The target is a DUF3240 domain-containing protein from Methylophaga.

Target sequence: MKCLLALIVKPSLEAALSDWLLLHPQIDGFTSQLASGHGAGHAMSISEQVEGQRKQMIYWVELDDERVKTVLDGLSSSFAGAEIHYWQLPLSASGIIR

Starting antibody Fv, with each chain numbered sequentially: VH: QVQLVQSGAEVKKPGASVKVSCKASGYSLTDFFMHWVRQAPGQGLEWMGRIRFGYSGPKYAPRLQDRVTMTRDTSTSTVYMELSSLRSEDTAVYYCASTRKENDYWGQGTTVTVSS VL: DVVMTQSPLSLPVTLGQPASISCKSSQSLVDSGGFSYINWFQQRPGQSPRRLIYQDSKRAPGVPDRFSGSGSGTDFTLKISRVEAEDVGVYYCLQVSVDRSLFGQGTRLEIK

In silico complex, binder last:
């Protein structure tokens, strides 16, 4: 069964996390986006303080449920202290329209 | 189709530096990793390091990290490998390669000869 | 430091017979990136290397099914079920992780 793993990270981690995901044997790909964060999270940068909002990257990773623990364990070891928030969402269906 | 085309052969003296280029044609992708691999005459393959065309900086083999520099020019889809303080042991064929997942592309090789 | 050791270094084989090449790491391949895997390469005489197996056991596109990879932990094996004349060359394992890669010394396969 497939799920969608969302990873919410500081923009400063974009290069390292993208490399990690691209090289990971159990991850086929991902979509990322820049977002504005509100509420709890990391301390605001000077740019964020001026704009009044936190900037975050959201990484959307589609994978099999069985792979999620391995991926989260790897993130914990490789990105300790990075305060990566994650959501795991079940997928009722997925596919490619040709 | 992807092709990797490397710069031509070089002859260098000990102590000099060499810079080899590798141009990717057919594709230019920020997710494309380029590796450098060398092979001394009659010897095996040695991984030197890698660089991505996109954001991240290079990763180097520990025993070469003090002498190797890899850079990129994304506008020309070209990666460079520079090896400084050359020794006779650096005489080898130098390959660029992109070999992630199902992709397996190799340059033609660049012969670097270090002799006094 | 991790060292990748291949055996045998020279492998004479009779046509049509199986061949087996071992690749062993000096210590666990788990690194700070939380994953590690083995690729296998073939270098025919006078040619650039070509990848046969990636991610321990997946056959690269266009590679005959007589080639297979297996193993885990510190011990990995490339098998050729029936050696053909075109299989002559040197075979390398490559350990891959986030921060670096490491080749074995190579195994020269010859037809006897």
């Amino acid at each position: 069964m497939k799920c969608l793993l969302a990873l919410i990270v500081k923009p400063s981690l974009e290069a390292a996390l993208s490399d990690w995901l691209l090289l990971h044997p159990q991850i086929d790909g991902f979509t990322s986006q820049l977002a504005s964060g509100h509420g709890a999270g990391h301390a605001m940068s000077i740019s964020e303080q001026v704009e009044g909002q936190r900037k975050q990257m959201i990484y959307w990773v589609e994978l099999d449920d069985e792979r999620v623990k391995t991926v989260l364990d790897g993130l914990s070891s490789s990105f300790a202290g990075a305060e990566i928030h994650y959501w795991q969402l079940p997928l009722s269906a997925s596919g490619i329209i040709r | 189709q992807v092709q990797l085309v490397q710069s031509g052969a070089e002859v260098k003296k000990p102590g000099a530096s060499v810079k080899v280029s590798c141009k990717a044609s057919g594709y230019s992708l920020t997710d494309f990793f380029m590796h450098w691999v060398r092979q001394a005459p009659g010897q095996g393959l040695e991984w030197m390091g890698r660089i991505r065309f996109g954001y991240s900086g290079p990763k180097y083999a520990p025993r070469l990290q003090d002498r190797v520099t890899m850079t990129r020019d994304t506008s020309t889809s070209t990666v460079y490998m520079e090896l400084s303080s050359l020794r006779s042991e650096d005489t080898a064929v130098y390959y660029c390669a992109s070999t992630r997942k199902e992709n397996d592309y190799w340059g033609q090789g660049t012969t670097v000869t270090v002799s006094s | 430091d991790v060292v990748m050791t291949q055996s045998p270094l020279s492998l004479p084989v009779t046509l049509g017979q199986p061949a087996s090449i071992s690749c062993k790491s000096s210590q666990s391949l788990v690194d700070s990136g939380g994953f590690s895997y083995i690729n296998w390469f073939q270098q025919r005489p006078g040619q650039s290397p070509r990848r046969l197996i990636y991610q321990d056991s997946k056959r690269a596109p266009g590679v005959p099914d007589r080639f297979s990879g297996s193993g885990s932990g510190t011990d990995f094996t490339l098998k050729i079920s029936r050696v053909e004349a075109e299989d002559v060359g040197v075979y390398y394992c490559l350990q891959v992780s986030v921060d670096r890669s490491l080749f074995g010394q190579g195994t020269r396969l010859e037809i006897k």

Every structure here is a computed model, and every binding outcome is a prediction rather than a measurement.

Should light Phe35Leu be made, recognition of the target is predicted to deteriorate from that of the starting design. In CDR-L1, the phenylalanine lies against target Trp20, Leu23, His24 and Pro25. Leucine reaches only Trp20 and His24, and nearby light Gly33 loses its backbone hydrogen bonds to target Trp20 and Ser78, although light Gln55 gains one to the backbone of target Pro25. A broad ring probably covers this patch better than a smaller, branched side chain. The starting design remains the running best.

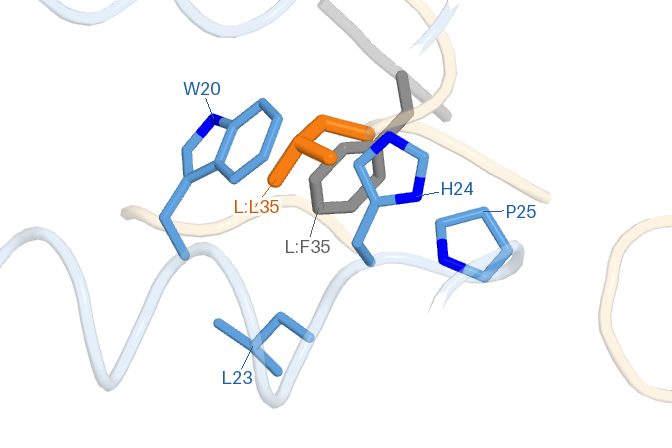
Light Phe35Leu, with the old side chain in gray, the new one in orange, and target Trp20, Leu23, His24 and Pro25 in blue. Here and below, any dashes link polar atoms that lie close in one sampled model; only those that persist from model to model count as bonds in the text.

Predicted affinity after heavy Phe33Trp + Tyr55Glu is reduced. Heavy Phe33, in CDR-H1, rests on target Asp19, Leu22 and Leu23, and tryptophan, though larger, loses Leu22. In CDR-H2, glutamate gives up the tyrosine's contact with target Ala15 and finds no steady partner. A poorly fitting ring or an added charge near an acidic helix could be responsible. Neither edit is kept.

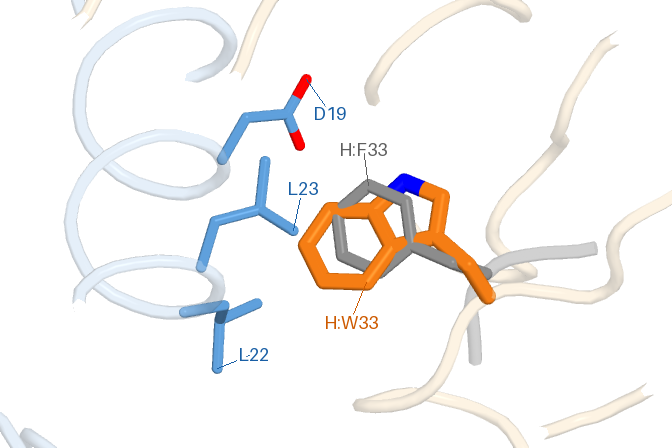
Heavy Phe33Trp beside target Asp19, Leu22 and Leu23.

Applied to the running best, heavy Arg52Asn + light Phe35Tyr is predicted to be detrimental to binding. Heavy Arg52, in CDR-H2, forms a salt bridge with target Asp19 and leans on Leu22, whereas the short, neutral asparagine offers only a hydrogen bond to Asp19. The tyrosine preserves the ring's packing and adds hydrogen bonds to the backbone of target Trp20 and His24. Losing the charge pair plausibly outweighs those gains, but the edits are not tested separately. The candidate is set aside.

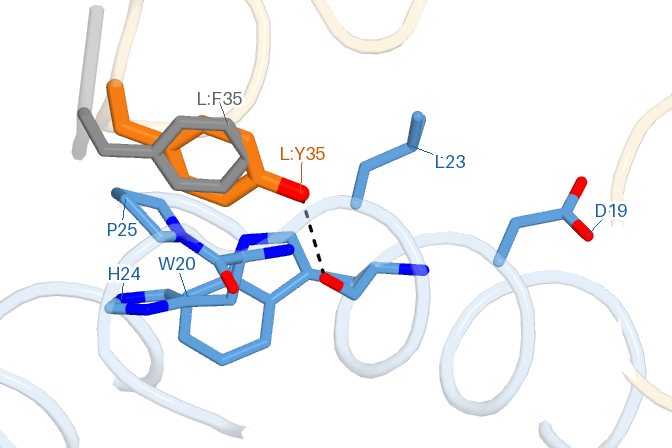
Light Phe35Tyr with target Asp19, Trp20, Leu23, His24 and Pro25.

Adding heavy Phe33Val + Tyr55Arg is expected to make binding weaker. This candidate cannot be placed reliably on the target, so its new contacts are unknown. The edits remove the rings that meet target Ala15, Asp19, Leu22 and Leu23, and a short valine and a flexible, charged arginine may be poor substitutes along that helix. The starting design stays in place.

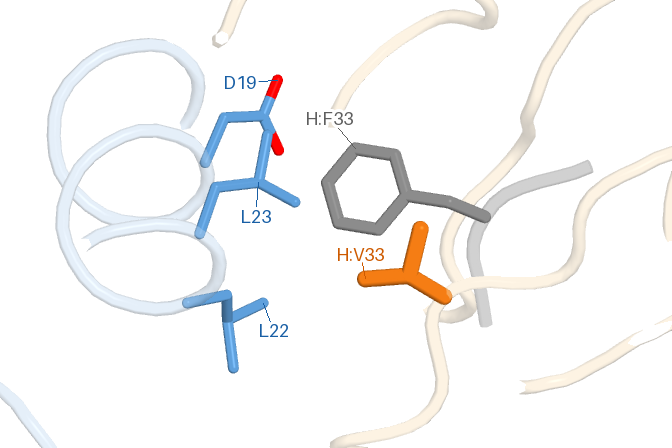
Heavy Phe33Val near target Asp19, Leu22 and Leu23.

Given heavy Lys101Tyr + light Gly34Leu, predicted binding drops. Heavy Lys101, in CDR-H3, hydrogen-bonds to the backbone of target His24 and Ile27, a job that suits an amine on a flexible arm. Light Gly34, in CDR-L1, grazes target Gly74, Ser77 and Ser78. Tyrosine may fail to replace the lysine's bonds, or leucine may crowd its loop, but the modelled complex is too uncertain to tell. Both edits are dropped.

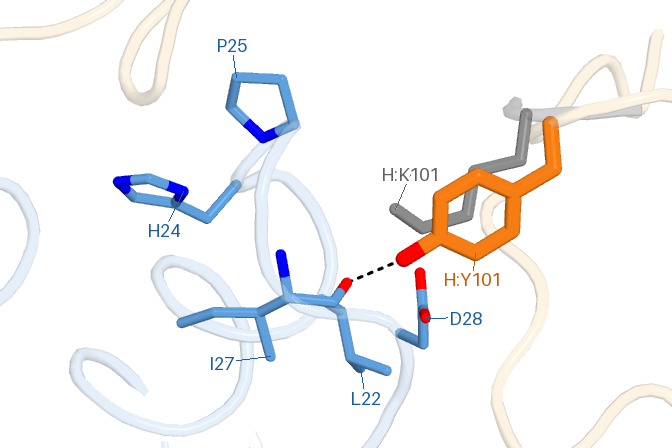
Heavy Lys101Tyr with target Leu22, His24, Pro25, Ile27 and Asp28.

Should heavy Gly57Thr be made, recognition of the target is predicted to improve. The CDR-H2 glycine has no steady target contact, while threonine brushes target Ala15 and Asp19. Meanwhile, heavy Lys101 loses its hydrogen bond to the backbone of target His24. These contacts hardly explain the gain, though a branched side chain may steady the loop while placing a hydroxyl near the aspartate. This candidate becomes the running best.

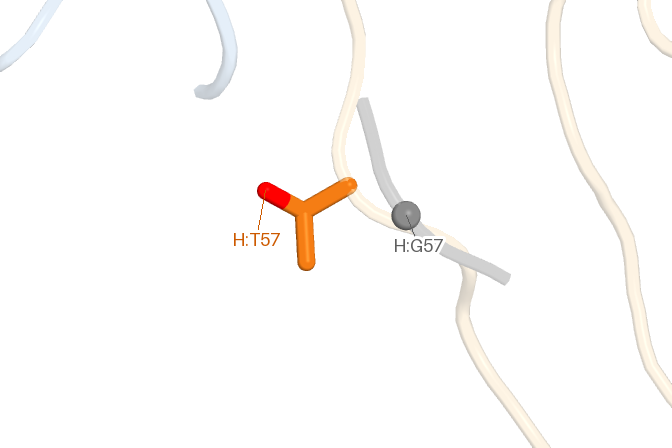
Heavy Gly57Thr, with no target residue close enough to be drawn.

Predicted affinity after heavy Arg100Tyr + light Ser32Ala is sharply reduced. In the running best, heavy Arg100 of CDR-H3 hydrogen-bonds to the backbone of target Leu22, and light Ser32 of CDR-L1 bonds through its own backbone to target Ser78. No dependable arrangement emerges for the edited complex. Since alanine retains a backbone able to make the serine's bond, losing the arginine is the likelier cause, though this is unproven. Neither edit goes forward.

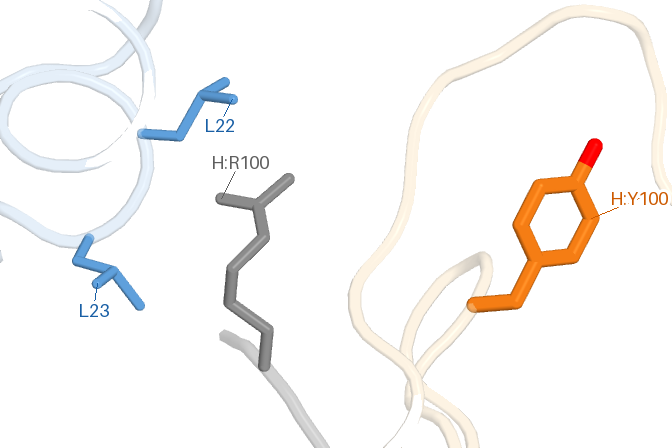
Heavy Arg100Tyr, laid onto the earlier design's pose, with target Leu22 and Leu23.

Applied to the running best, heavy Ser56Gly + light Ser32Leu is predicted to be roughly neutral for binding. In CDR-H2, glycine gives up the serine's hydrogen bond to target Asp19 and only skims Ala15 and Asp19. Light Leu32 loses the bond to target Ser78, and heavy Tyr55 leaves target Ala15. In return, heavy Arg52 settles against target Asp19 and heavy Lys101 regains the backbone of target His24. The gains may offset the losses, and the running best is unchanged.

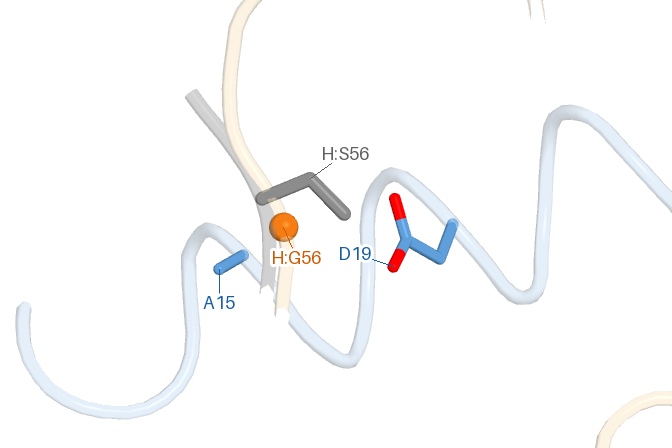
Heavy Ser56Gly next to target Ala15 and Asp19.

Adding heavy Ser28Asn + light Val98Tyr is expected to make binding tighter. Heavy position 28, in CDR-H1, has no steady target contact before or after. Light position 98, in CDR-L3, meets target Trp20 with either side chain, but tyrosine offers the indole a broader face. Elsewhere, heavy Tyr55 reaches target Glu14 and light Tyr37 hydrogen-bonds to the backbone of target Leu23, while heavy Arg100 loses its bond to target Leu22. The new ring is a plausible contributor, though its effect is not isolated. Both edits join the running best.

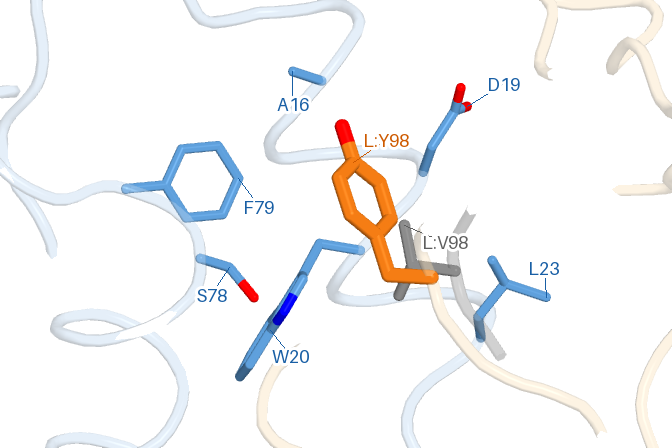
Light Val98Tyr among target Ala16, Asp19, Trp20, Leu23, Ser78 and Phe79.

Given heavy Arg50Phe, predicted binding drops. This CDR-H2 arginine only just reaches target Leu23, whereas phenylalanine packs against it. Heavy Arg100 recovers its bond to target Leu22, light Gly34 bonds to target Ser78, and light Tyr98 meets target Asp19, while light Tyr37 loses its bond to target Leu23. The contacts do not readily explain the decline, a reminder that added packing is no guarantee of improvement. The arginine stays.

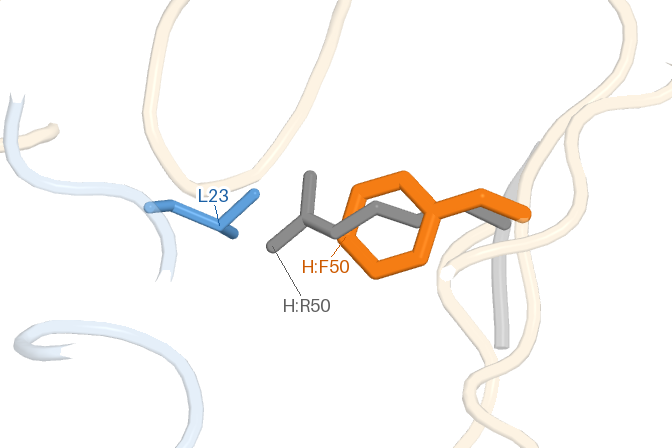
Heavy Arg50Phe beside target Leu23.

Should heavy Ser56Arg + light Phe35Leu be made, recognition of the target is predicted to deteriorate severely. Despite its complementary charge, arginine loses the serine's hydrogen bond to target Asp19 and makes no lasting contact. Leucine holds target Trp20, Leu23 and His24 but again misses Pro25. The leucine edit is unfavorable alone in the starting design, so it probably contributes here, and arginine's bulk may add to the damage. Both are discarded.

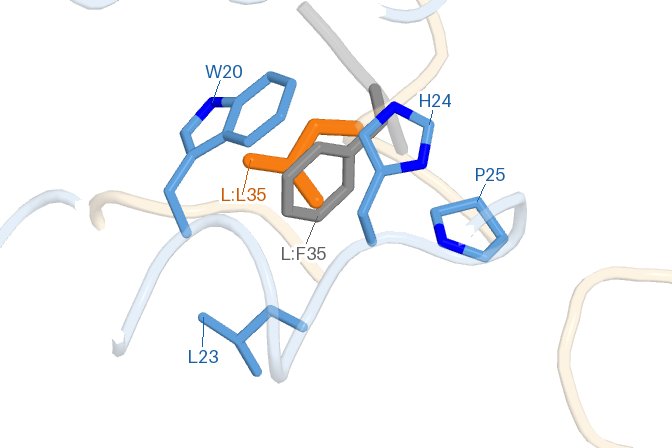
Light Phe35Leu against target Trp20, Leu23, His24 and Pro25.

Predicted affinity after heavy Ser56Gly + Pro58Thr is improved. Neither new CDR-H2 residue holds the target, and the serine's bond to target Asp19 disappears, but their neighbors gain. Heavy Arg52 exchanges packing on target Leu22 for Asp19 and hydrogen-bonds to Ser18, while heavy Tyr55 hydrogen-bonds to target Glu14. Light Tyr37 loses its bond to target Leu23. Introducing glycine and removing proline both free the backbone, which may let the loop fit the helix better. This candidate becomes the running best.

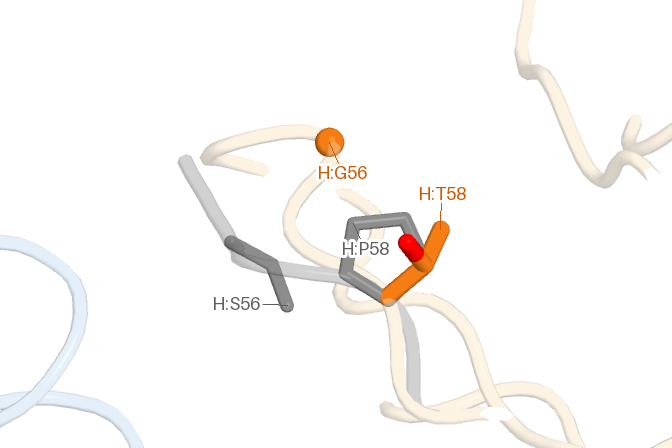
Heavy Ser56Gly + Pro58Thr, with the old binder laid onto the new pose and no target residue near enough to draw.

Applied to the running best, heavy Gly54Ala + Glu102Lys is predicted to be about neutral for binding. Heavy positions 54, in CDR-H2, and 102, in CDR-H3, lack steady target contacts in both forms. That is probably why an added methyl group and even a charge reversal matter so little. The edits are not carried forward.

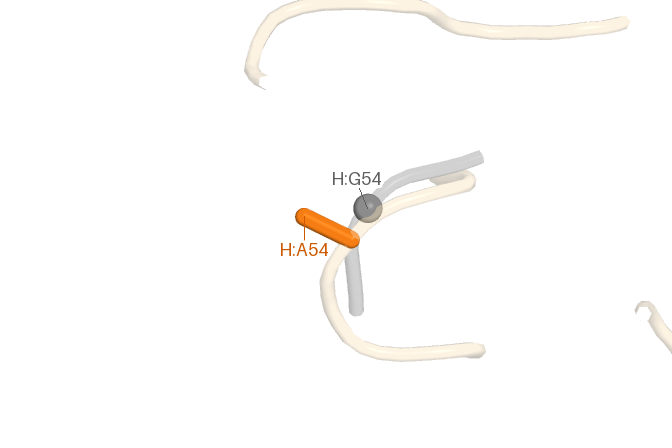
Heavy Gly54Ala, with no target residue within drawing range.

Adding heavy Asn103Phe + Asp104Ser is expected to make binding little different. Neither CDR-H3 position engages the target before or after, so the new ring appears to have nothing there to cover. Heavy Arg52 returns to target Leu22, and heavy Lys101 takes over from heavy Arg100 in bonding to that residue's backbone. The running best stands.

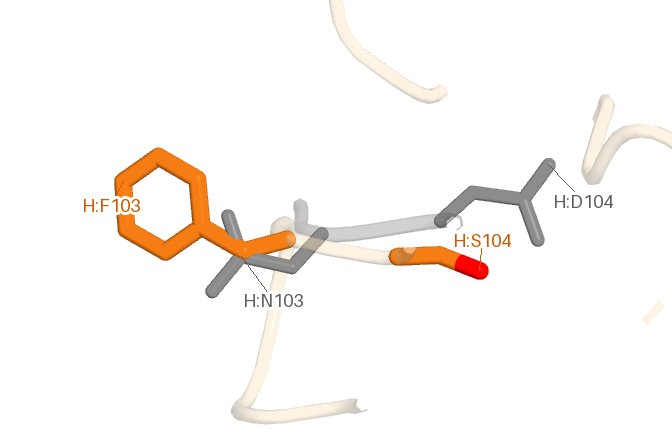
Heavy Asn103Phe + Asp104Ser, with no target residue close enough to show.

Given heavy Phe32Tyr, predicted binding stays about level. This CDR-H1 ring has no steady target contact with or without the hydroxyl. Again heavy Arg52 meets target Leu22, and the bond to that residue's backbone passes from heavy Arg100 to Lys101, apparently an even trade. The edit is not kept.

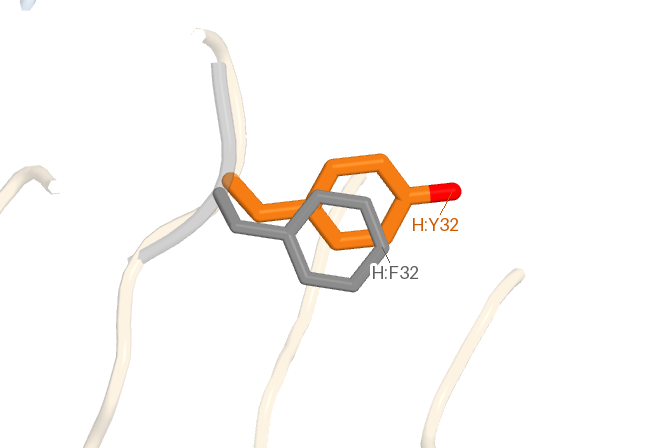
Heavy Phe32Tyr, with no target residue near enough to appear.

The overall best design carries heavy Ser28Asn + Ser56Gly + Gly57Thr + Pro58Thr and light Val98Tyr. Its interface is modelled with confidence, and it is predicted to bind far better than the starting design.

Final sequence: VH: QVQLVQSGAEVKKPGASVKVSCKASGYNLTDFFMHWVRQAPGQGLEWMGRIRFGYGTTKYAPRLQDRVTMTRDTSTSTVYMELSSLRSEDTAVYYCASTRKENDYWGQGTTVTVSS VL: DVVMTQSPLSLPVTLGQPASISCKSSQSLVDSGGFSYINWFQQRPGQSPRRLIYQDSKRAPGVPDRFSGSGSGTDFTLKISRVEAEDVGVYYCLQVSYDRSLFGQGTRLEIK

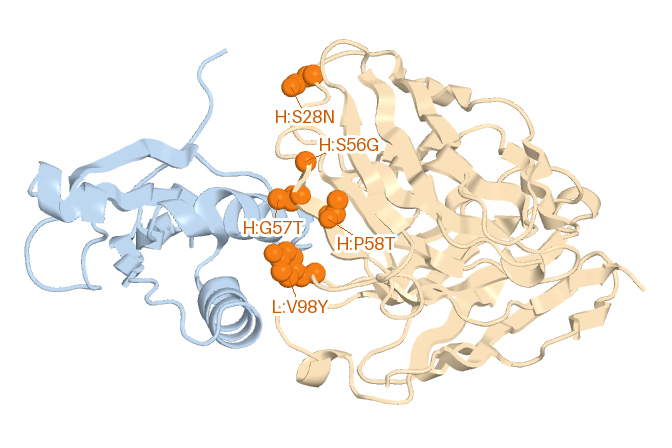
The whole final complex, with the target in pale blue, the binder in pale orange, and side chains that differ from the start as orange spheres.

The predictions favor aromatic cover for the target's largely hydrophobic patch. Light Phe35 spans target Trp20, Leu23, His24 and Pro25, with light Tyr37 and Gln55 also against the proline. Heavy Phe33 covers target Asp19, Leu22 and Leu23, heavy Asp31 adjoins target Leu22, and light Tyr98 meets target Asp19 and Trp20.

Around that patch, they favor well-placed polar groups. Heavy Arg52 pairs with target Asp19 and bonds to Ser18, heavy Tyr55 bonds to target Glu14, and in the final model heavy Thr57 bonds to target Asp19. Glycine and threonine together at heavy 56 and 58 appear to support this arrangement. The long, basic side chains of heavy Arg100 and Lys101 reach the target backbone at Leu22, His24 and Ile27.

The predictions argue against leucine at light 35 and phenylalanine at heavy 50. On the less direct evidence of paired edits, they also discourage arginine at heavy 56 and the replacements tried for the rings at heavy 33 and 55 and the basic residues at heavy 52, 100 and 101. The edits tried at heavy 32, 54 and 102 to 104 offer little.